Client: My target is a cupin domain-containing protein from Chloroflexota: MSIVVVGPEDGEQAGGGPIRCRIIEDGSHTEHRLGLIEVVVPPGPAMPPQHIHHKFEEIFIVTKGRLRFTSGDESVDVAAGSCVTVPLGTAHTFSNPFDEPATFINTLTPDLYVEYFRDLGRLPVDEKGLLSPADIGRTMARYHTEVVRSAT

My starting minibinder is: MSDEELRELFKDLYEIYEKYKDDPGIYEILAVILLEIAANYVSDNENAKILHEKFVKKVSKGNKDFYKYFMII

Folding the sequences together gives this model.
């Protein structure tokens, strides 16, 4: 089995509406042990609700800009070069309250959530190119992901 | 949840939105509620989808960044 190279301009564009990623490794080369995506996060104060993934772990590797990660009632600001591990069953979210776009690479172990982004890409969008939250919520549930309150 | 109960729930959501729309904290709360309704309403009920879409359209007119609250990763 030869090595696989995905350049910075390559990979699969996936996701739907504003939830977009570049799939770098969909798990087909790792016997489904690992998926790898890249996400660009636009600046702004909006913070998605905290959520839990019940069937996979995530690592966020910030490659450009800064991000705020929130878990429970604690937040941390991280810059490019930082690595954020989200253990299985851990509530988390992120936001970009800064003035520049940020980028992270996200590992998915196992690769299950890669298909979430592909499924989002199959959903209808409205005239502004936005996904329905109803479709997003149903899709999340198929991938064992649930929202929680920001504080317990 | 019946279609009637769901319509009544969205009427309450419109009232909450109108009352608190100037509070920045309301939008995360609205997003939680919308995603929870979607996750727990397992059928392909078109009425549920239409109610969500109408509500989101209303909120988005007042907050153009509301779509960012649904970036669940």
């Amino acid at each position: 089995m030869s090595i696989v190279v995905v350049g910075p301009e390559d990979g699969e564009q996936a996701g739907g509406g504003p939830i977009r990623c570049r799939i770098i490794e969909d798990g087909s080369h790792t016997e489904h042990r690992l998926g790898l995506i890249e996400v660009v996060v636009p600046p702004g104060p909006a913070m998605p609700p905290q959520h839990i993934h019940h069937k996979f772990e995530e690592i966020f590797i910030v490659t450009k800009g800064r991000l705020r990660f929130t878990s429970g009632d604690e937040s941390v600001d991280v810059a490019a070069g930082s690595c954020v591990t989200v253990p299985l069953g851990t509530a988390h979210t992120f936001s970009n309250p800064f003035d520049e776009p940020a980028t992270f690479i996200n590992t998915l172990t196992p690769d299950l959530y890669v298909e979430y982004f592909r499924d989002l890409g199959r959903l209808p969008v409205d005239e502004k190119g936005l996904l329905s939250p109803a479709d997003i919520g149903r899709t999340m549930a198929r991938y064992h992901t649930e929202v929680v309150r920001s504080a317990t | 949840m019946s279609d009637e109960e769901l319509r009544e729930l969205f009427k309450d959501l419109y009232e909450i939105y109108e009352k608190y729309k100037d509070d920045p904290g309301i939008y995360e709360i609205l997003a939680v509620i919308l995603l929870e309704i979607a996750a727990n309403y397992v059928s392909d009920n078109e009425n549920a989808k239409i109610l969500h879409e109408k509500f989101v359209k209303k909120v988005s007119k007042g907050n153009k960044d509301f779509y960012k609250y649904f970036m669940i990763i």

What does the site look like?

Consultant: Every structure and outcome here is computed, with nothing measured in a lab. The binder's second helix lies against target Pro49, Met140 and Val147, its third meets target Pro133 to Asp135, and its fourth reaches the target loop around Ala46. Its tail sits among the target's strands, near His51 and Phe94. Each round is compared with the best design so far, the working design.

Client: What happens with Tyr69 to Lys? The tyrosine rests on target Ala46 and Met47.

Consultant: It is predicted to be strongly deleterious. No reliable binding pose emerges, though a charge may be a poor match for this nonpolar loop.

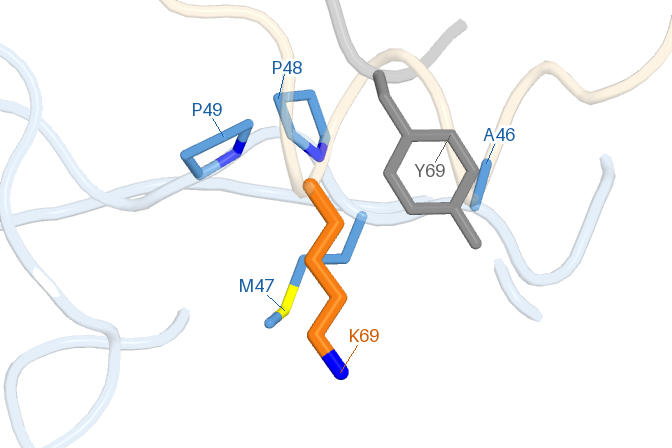
Tyr69 to Lys overlaid on the earlier pose, with the old side chain gray, the new one orange and target Ala46 to Pro49 blue. Only one of the repeated predictions is pictured each time, with dashes for its possible hydrogen bonds; the text follows the consensus of the predictions, so the two can differ.

Client: And Leu35 to Glu, where leucine contacts target Ile136, Met140 and Val147?

Consultant: That is predicted to bind worse. Glutamate only grazes the target, and binder Glu36, Ala38 and Tyr67 also lose contacts. A carboxylate probably gains too little on this hydrophobic patch to repay shedding its water.

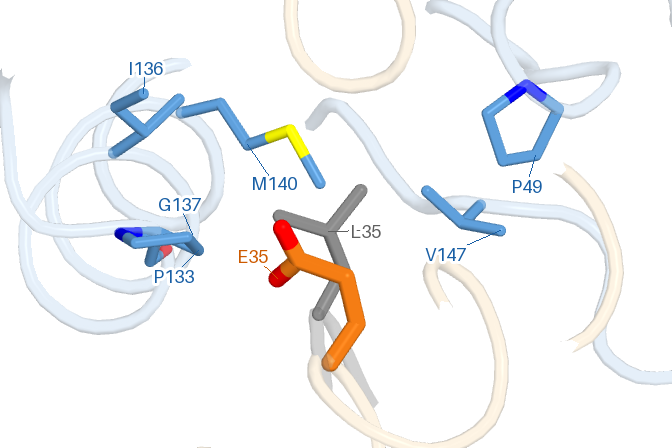
Leu35 to Glu, with target Ile136, Met140 and Val147.

Client: Binder Tyr41 just brushes target Arg138. What about Tyr41 to Phe?

Consultant: It is predicted to be neutral and is not kept. Phenylalanine makes no lasting contact, while binder Val42 gains target Ala134 and Arg138. The hydroxyl seems dispensable.

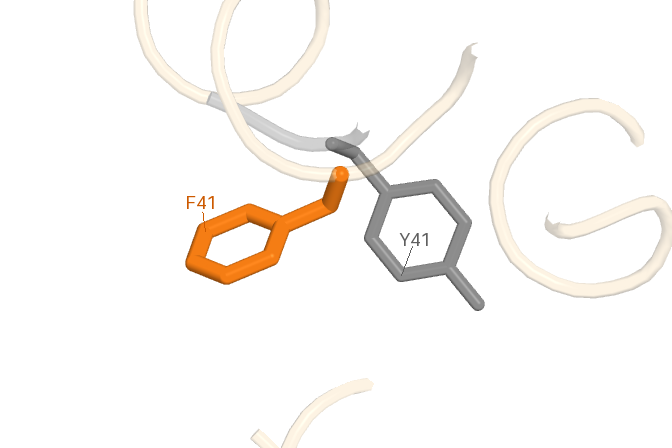
Tyr41 to Phe, with no target residue near enough to draw.

Client: Binder Leu34 only skims target Pro133. How does Leu34 to Ser fare?

Consultant: It is computed to be highly unfavorable. Serine skims the same proline, so direct contact doesn't explain it. Binder Ile72 loses its backbone hydrogen bond to target Tyr116; perhaps leucine supports the fold that positions the tail.

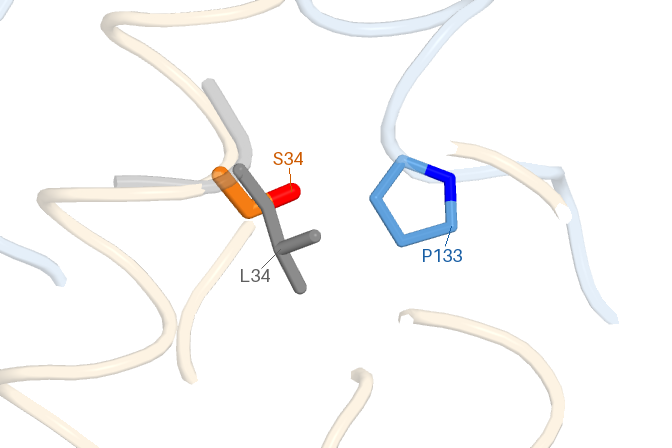
Leu34 to Ser beside target Pro133.

Client: What about Glu36 to Arg, where glutamate lies against target Val147?

Consultant: The variant is predicted to bind far worse. It cannot be placed with confidence, and the valine contact alone doesn't say why. Reversing the charge might disturb the binder's own helices.

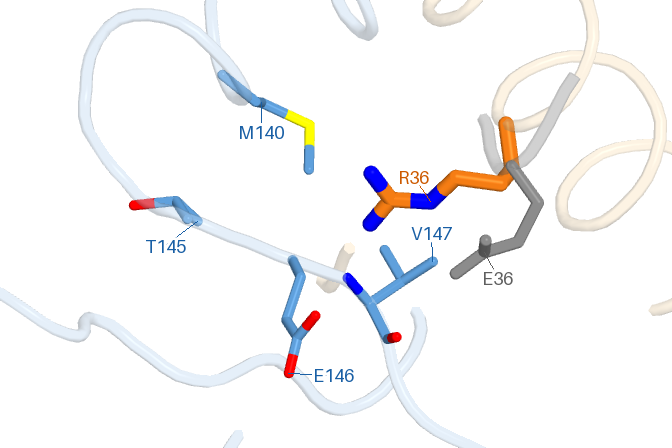
Glu36 to Arg on the earlier pose, near target Met140, Glu146 and Val147.

Client: And Tyr69 to Leu, replacing the ring on target Ala46 and Met47?

Consultant: This is predicted to be beneficial and joins the working design. Leucine touches the loop only lightly. Binder Met71 gains target Ile19 and binder Ser43 makes a backbone hydrogen bond to target Arg138, though binder Glu28, Leu35 and Lys68 lose contacts. A smaller nonpolar residue may let the binder settle differently.

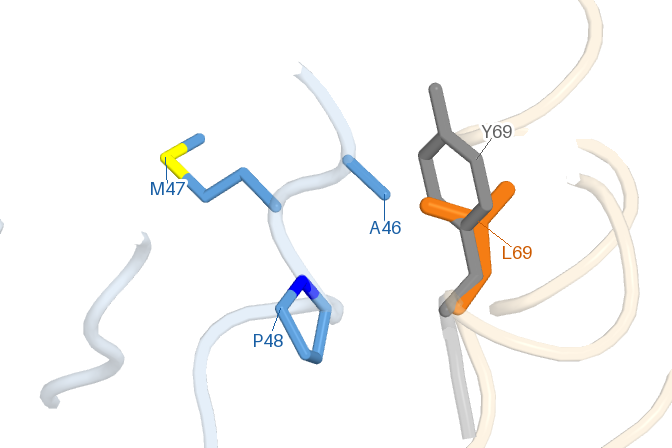
Tyr69 to Leu beside target Ala46, Met47 and Pro48.

Client: Binder His52 now sits against target Pro133 and Ala134. What does His52 to Leu do?

Consultant: It is predicted to be severely deleterious, leaving no dependable pose. The start of that target helix may suit a flat, polar ring better than a branched hydrocarbon.

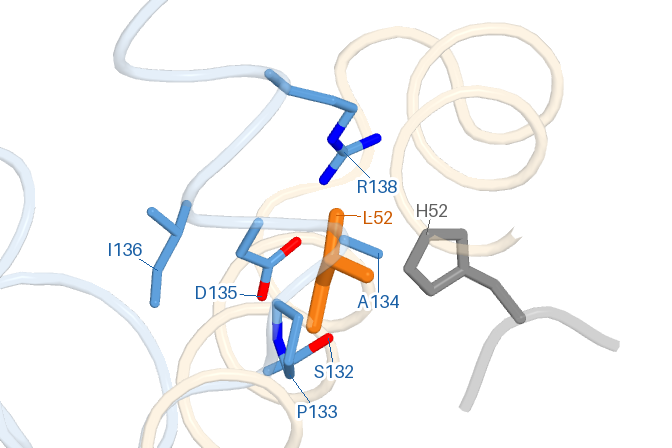
His52 to Leu on the earlier pose, near target Pro133, Ala134 and Asp135.

Client: Next door, Glu53 hydrogen-bonds to target Ser132. What about Glu53 to Ser?

Consultant: That is computed to be very unfavorable, and the binder's placement becomes uncertain. Serine may be too short, or lack the charge, to sustain that bond.

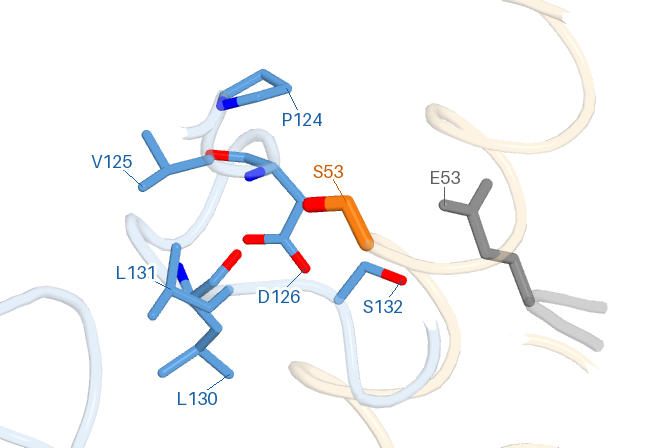
Glu53 to Ser on the earlier pose, near target Asp126 and Ser132.

Client: And Val42 to Leu? Valine touches target Arg138 and hydrogen-bonds to it through the backbone.

Consultant: It is predicted to bind much worse, with no convincing pose. Leucine offers the same backbone groups, so its longer side chain may crowd the target or reshape this binder loop.

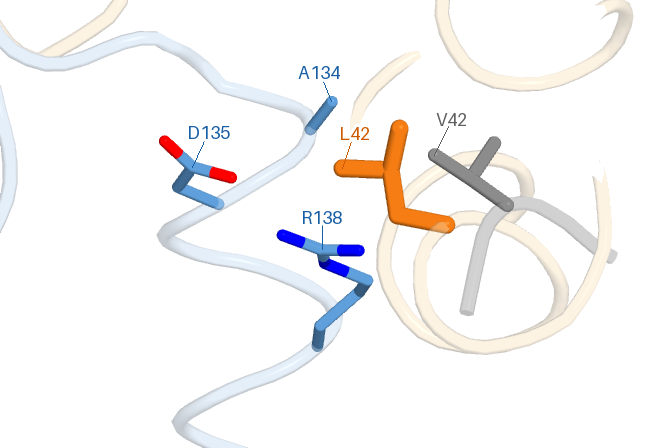
Val42 to Leu on the earlier pose, near target Ala134, Asp135 and Arg138.

Client: Binder Ile73 contacts target Val39, Phe94 and Phe117, with a backbone hydrogen bond to target His51. What about Ile73 to Gly?

Consultant: The substitution is predicted to be strongly deleterious. No trustworthy complex results, plausibly because glycine leaves that hydrophobic pocket empty and loosens the tail.

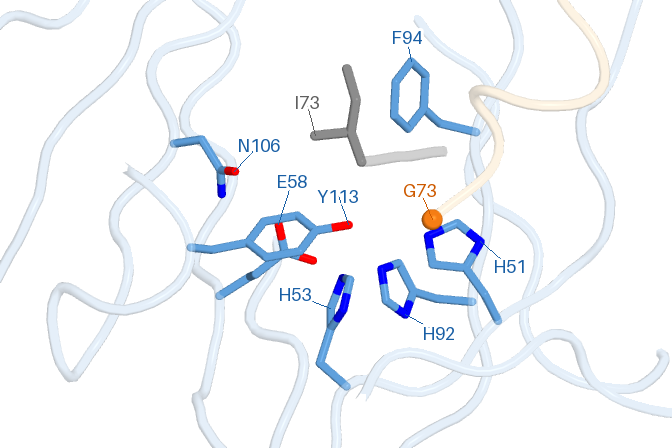
Ile73 to Gly on the earlier pose, among target His51, His92 and Phe94.

Client: How about Leu69 to Ile, where leucine lightly touches target Ala46 through Pro49?

Consultant: It is predicted to bind far worse, without a reliable pose. The two are isomers, which points to shape: isoleucine branches next to the backbone and may fit this helical position poorly.

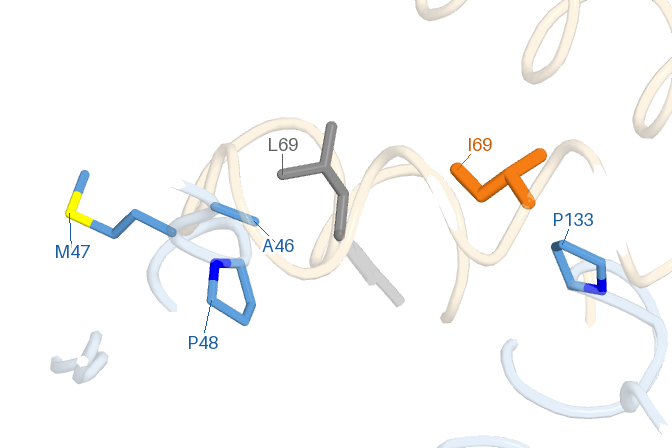
Leu69 to Ile on the earlier pose, near target Ala46, Met47 and Pro48.

Client: Binder Lys68 leans on target Ala46. What comes of Lys68 to Met?

Consultant: It is computed to be favorable and is carried forward. Methionine lies against target Pro18 and Pro42, whose rings likely welcome a flexible, uncharged chain. Binder Asp65 gains target Pro45, binder Met71 gains target Phe94, and the binder's Ile72 backbone bonds to target Tyr113, though binder Ser43 loses its hydrogen bond.

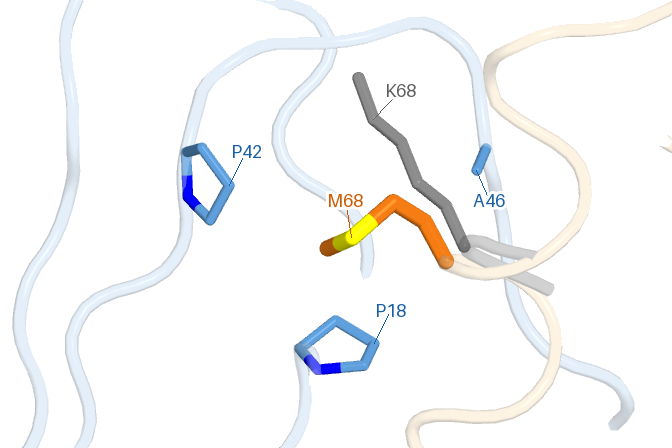
Lys68 to Met, with target Pro18, Pro42 and Ala46.

Client: Binder Leu69 now rests on target Ala46 and Met47. What about Leu69 to Lys?

Consultant: That is predicted to be highly deleterious. Lysine hydrogen-bonds to the backbone of target Met47, but this probably cannot repay the cost of putting a charge in nonpolar surroundings.

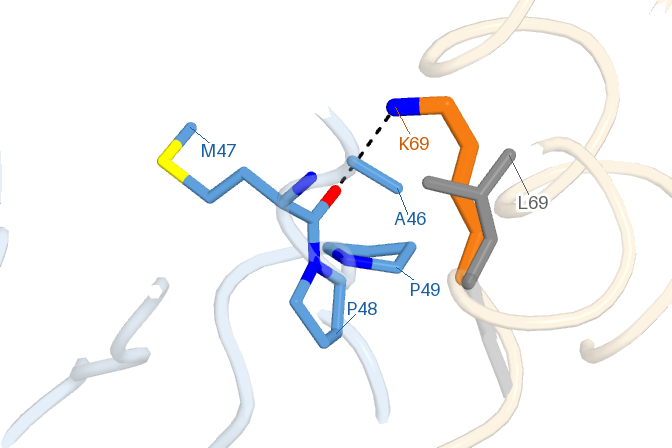
Leu69 to Lys beside target Ala46 to Pro49.

Client: And Asp65 to Tyr, where aspartate touches target Pro45?

Consultant: It is computed to be very unfavorable, and the pose is unresolved. Aromatic rings often stack well on proline, but here there may be too little room, or aspartate may stabilize the binder's own helix.

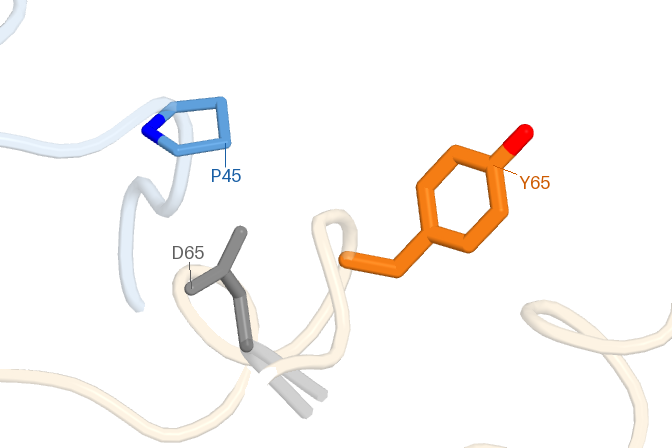
Asp65 to Tyr on the earlier pose, beside target Pro45.

Client: What about Glu53 to Asp? Glutamate touches and hydrogen-bonds to target Ser132, close to the negative target Asp135.

Consultant: This is predicted to bind better, so the working design takes it. Aspartate keeps the hydrogen bond and is no longer close to target Asp135, suggesting that the shorter chain eases repulsion. Binder Leu35 gains target Pro49, and binder Val42 and Lys49 add contacts with target Arg138, while binder Leu69 loses target Met47.

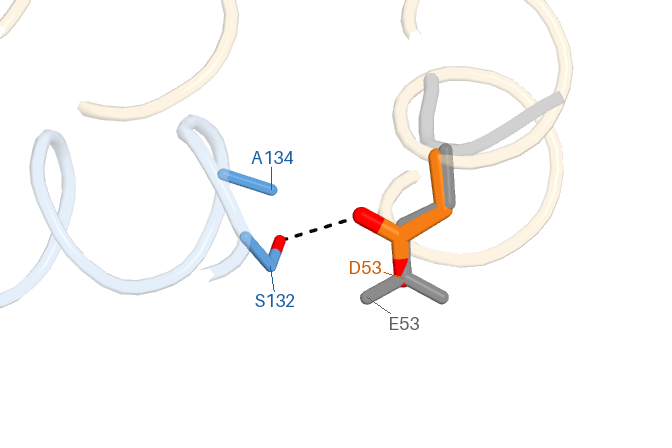
Glu53 to Asp, with target Ser132 and Ala134.

Client: With binder Leu69 now resting only on target Ala46, how does Leu69 to Lys fare?

Consultant: It is predicted to bind much worse. Lysine merely grazes the loop, binder Lys57 loses a salt bridge to target Asp126, and the newly added contacts with target Arg138 go. Charge again seems ill-suited here.

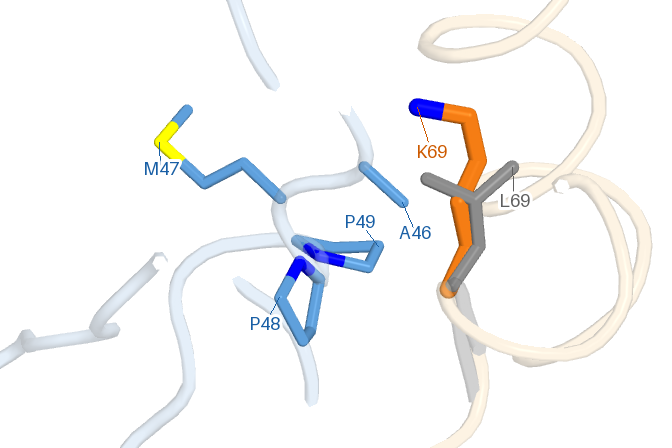
Leu69 to Lys, with target Ala46, Met47, Pro48 and Pro49.

Client: Binder Val32 sits on target Pro49. What does Val32 to Ile do?

Consultant: It is predicted to be neutral, so valine stays. Isoleucine also reaches target Val147, but binder Glu36 loses that residue and binder Leu35 loses target Pro49. The extra carbon seems only to redistribute packing.

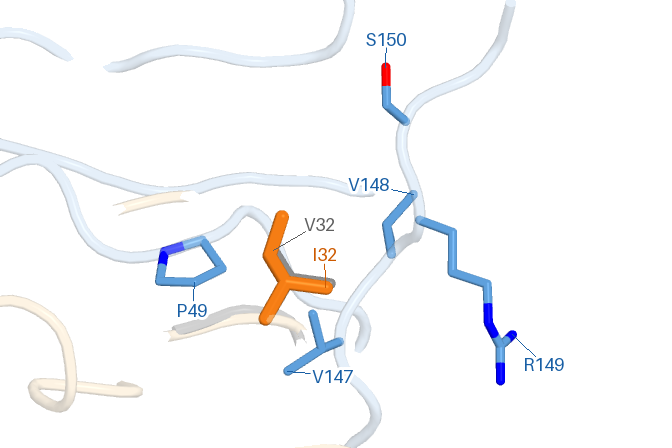
Val32 to Ile near target Pro49 and Val147.

Client: And Leu69 to Asn, at that contact with target Ala46?

Consultant: It is predicted to be deleterious, though less so than lysine. Asparagine keeps the contact and hydrogen-bonds to the backbone of target Met47, while binder Val42 loses its backbone bond. Its size may fit, but shielding a polar amide from water probably costs more than the new bond returns.

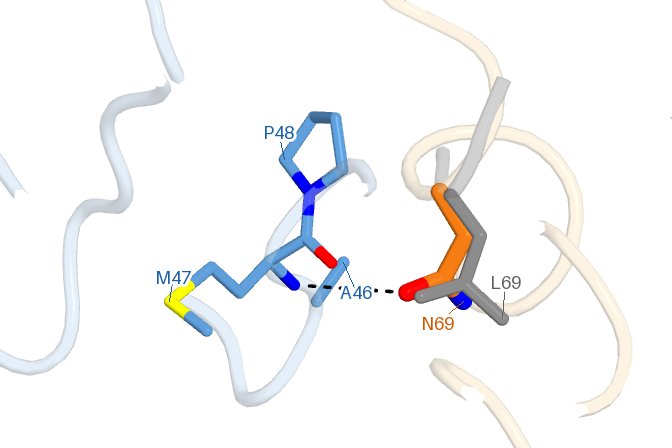
Leu69 to Asn beside target Ala46, Met47 and Pro48.

Client: Binder Ala38 nestles against target Ala134 and Gly137. What about Ala38 to Gly?

Consultant: That is computed to be unfavorable. Glycine hardly reaches the target, and binder Val42 lets go of target Arg138, despite new contacts elsewhere. Alanine's methyl likely both fills a small gap and steadies the binder helix.

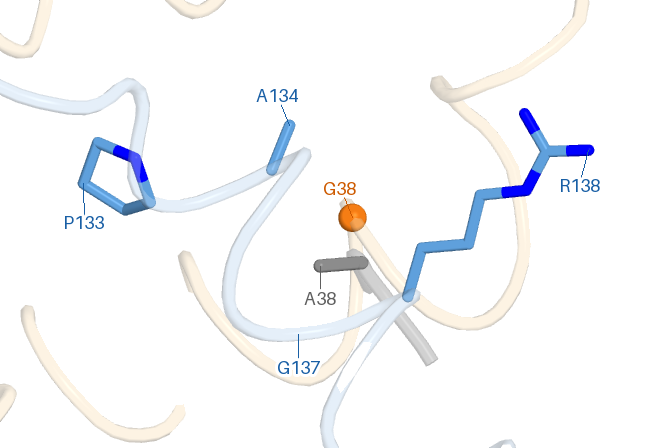
Ala38 to Gly, with target Ala134, Gly137 and Arg138.

Client: Which design comes out best overall?

Consultant: The one carrying Tyr69 to Leu, Lys68 to Met and Glu53 to Asp. It is predicted to bind far better than the start, with a confidently modelled interface: MSDEELRELFKDLYEIYEKYKDDPGIYEILAVILLEIAANYVSDNENAKILHDKFVKKVSKGNKDFYMLFMII

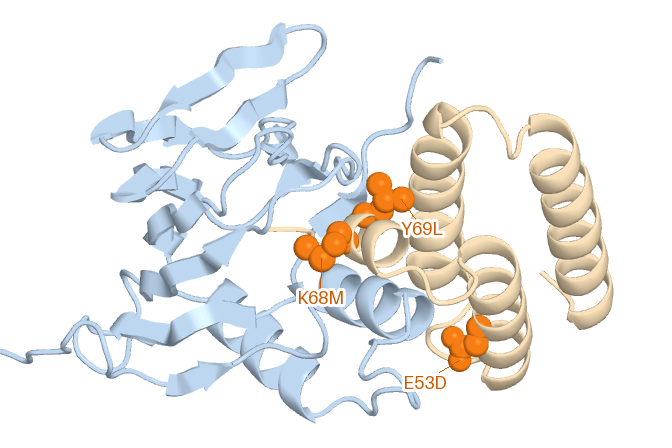
The final complex, with the target pale blue, the binder pale orange and its substituted Asp53, Met68 and Leu69 as orange spheres.

Client: So what does this target want from a binder?

Consultant: The predictions favor a hydrophobic tail, with binder Ile73 among target Val39, Phe60, Phe94, Phe104 and Phe117, and its backbone bonded to target His51 and His92. Along the target's proline-rich loops, they favor methionine at binder position 68 and leucine at 69, where tyrosine, isoleucine, asparagine and lysine all fare worse.

Around the target helix beginning at Pro133, they favor binder Ala38, Val42 and His52, plus a short carboxylate at 53 for target Ser132. Binder Leu35 is best left nonpolar, and Leu34, Glu36 and Asp65 are worth keeping, although their contacts don't fully explain why.

They argue against emptying the tail's pocket, putting charge on the nonpolar patches facing binder positions 35 and 69, and assuming that a similar side chain or an extra hydrogen bond will help.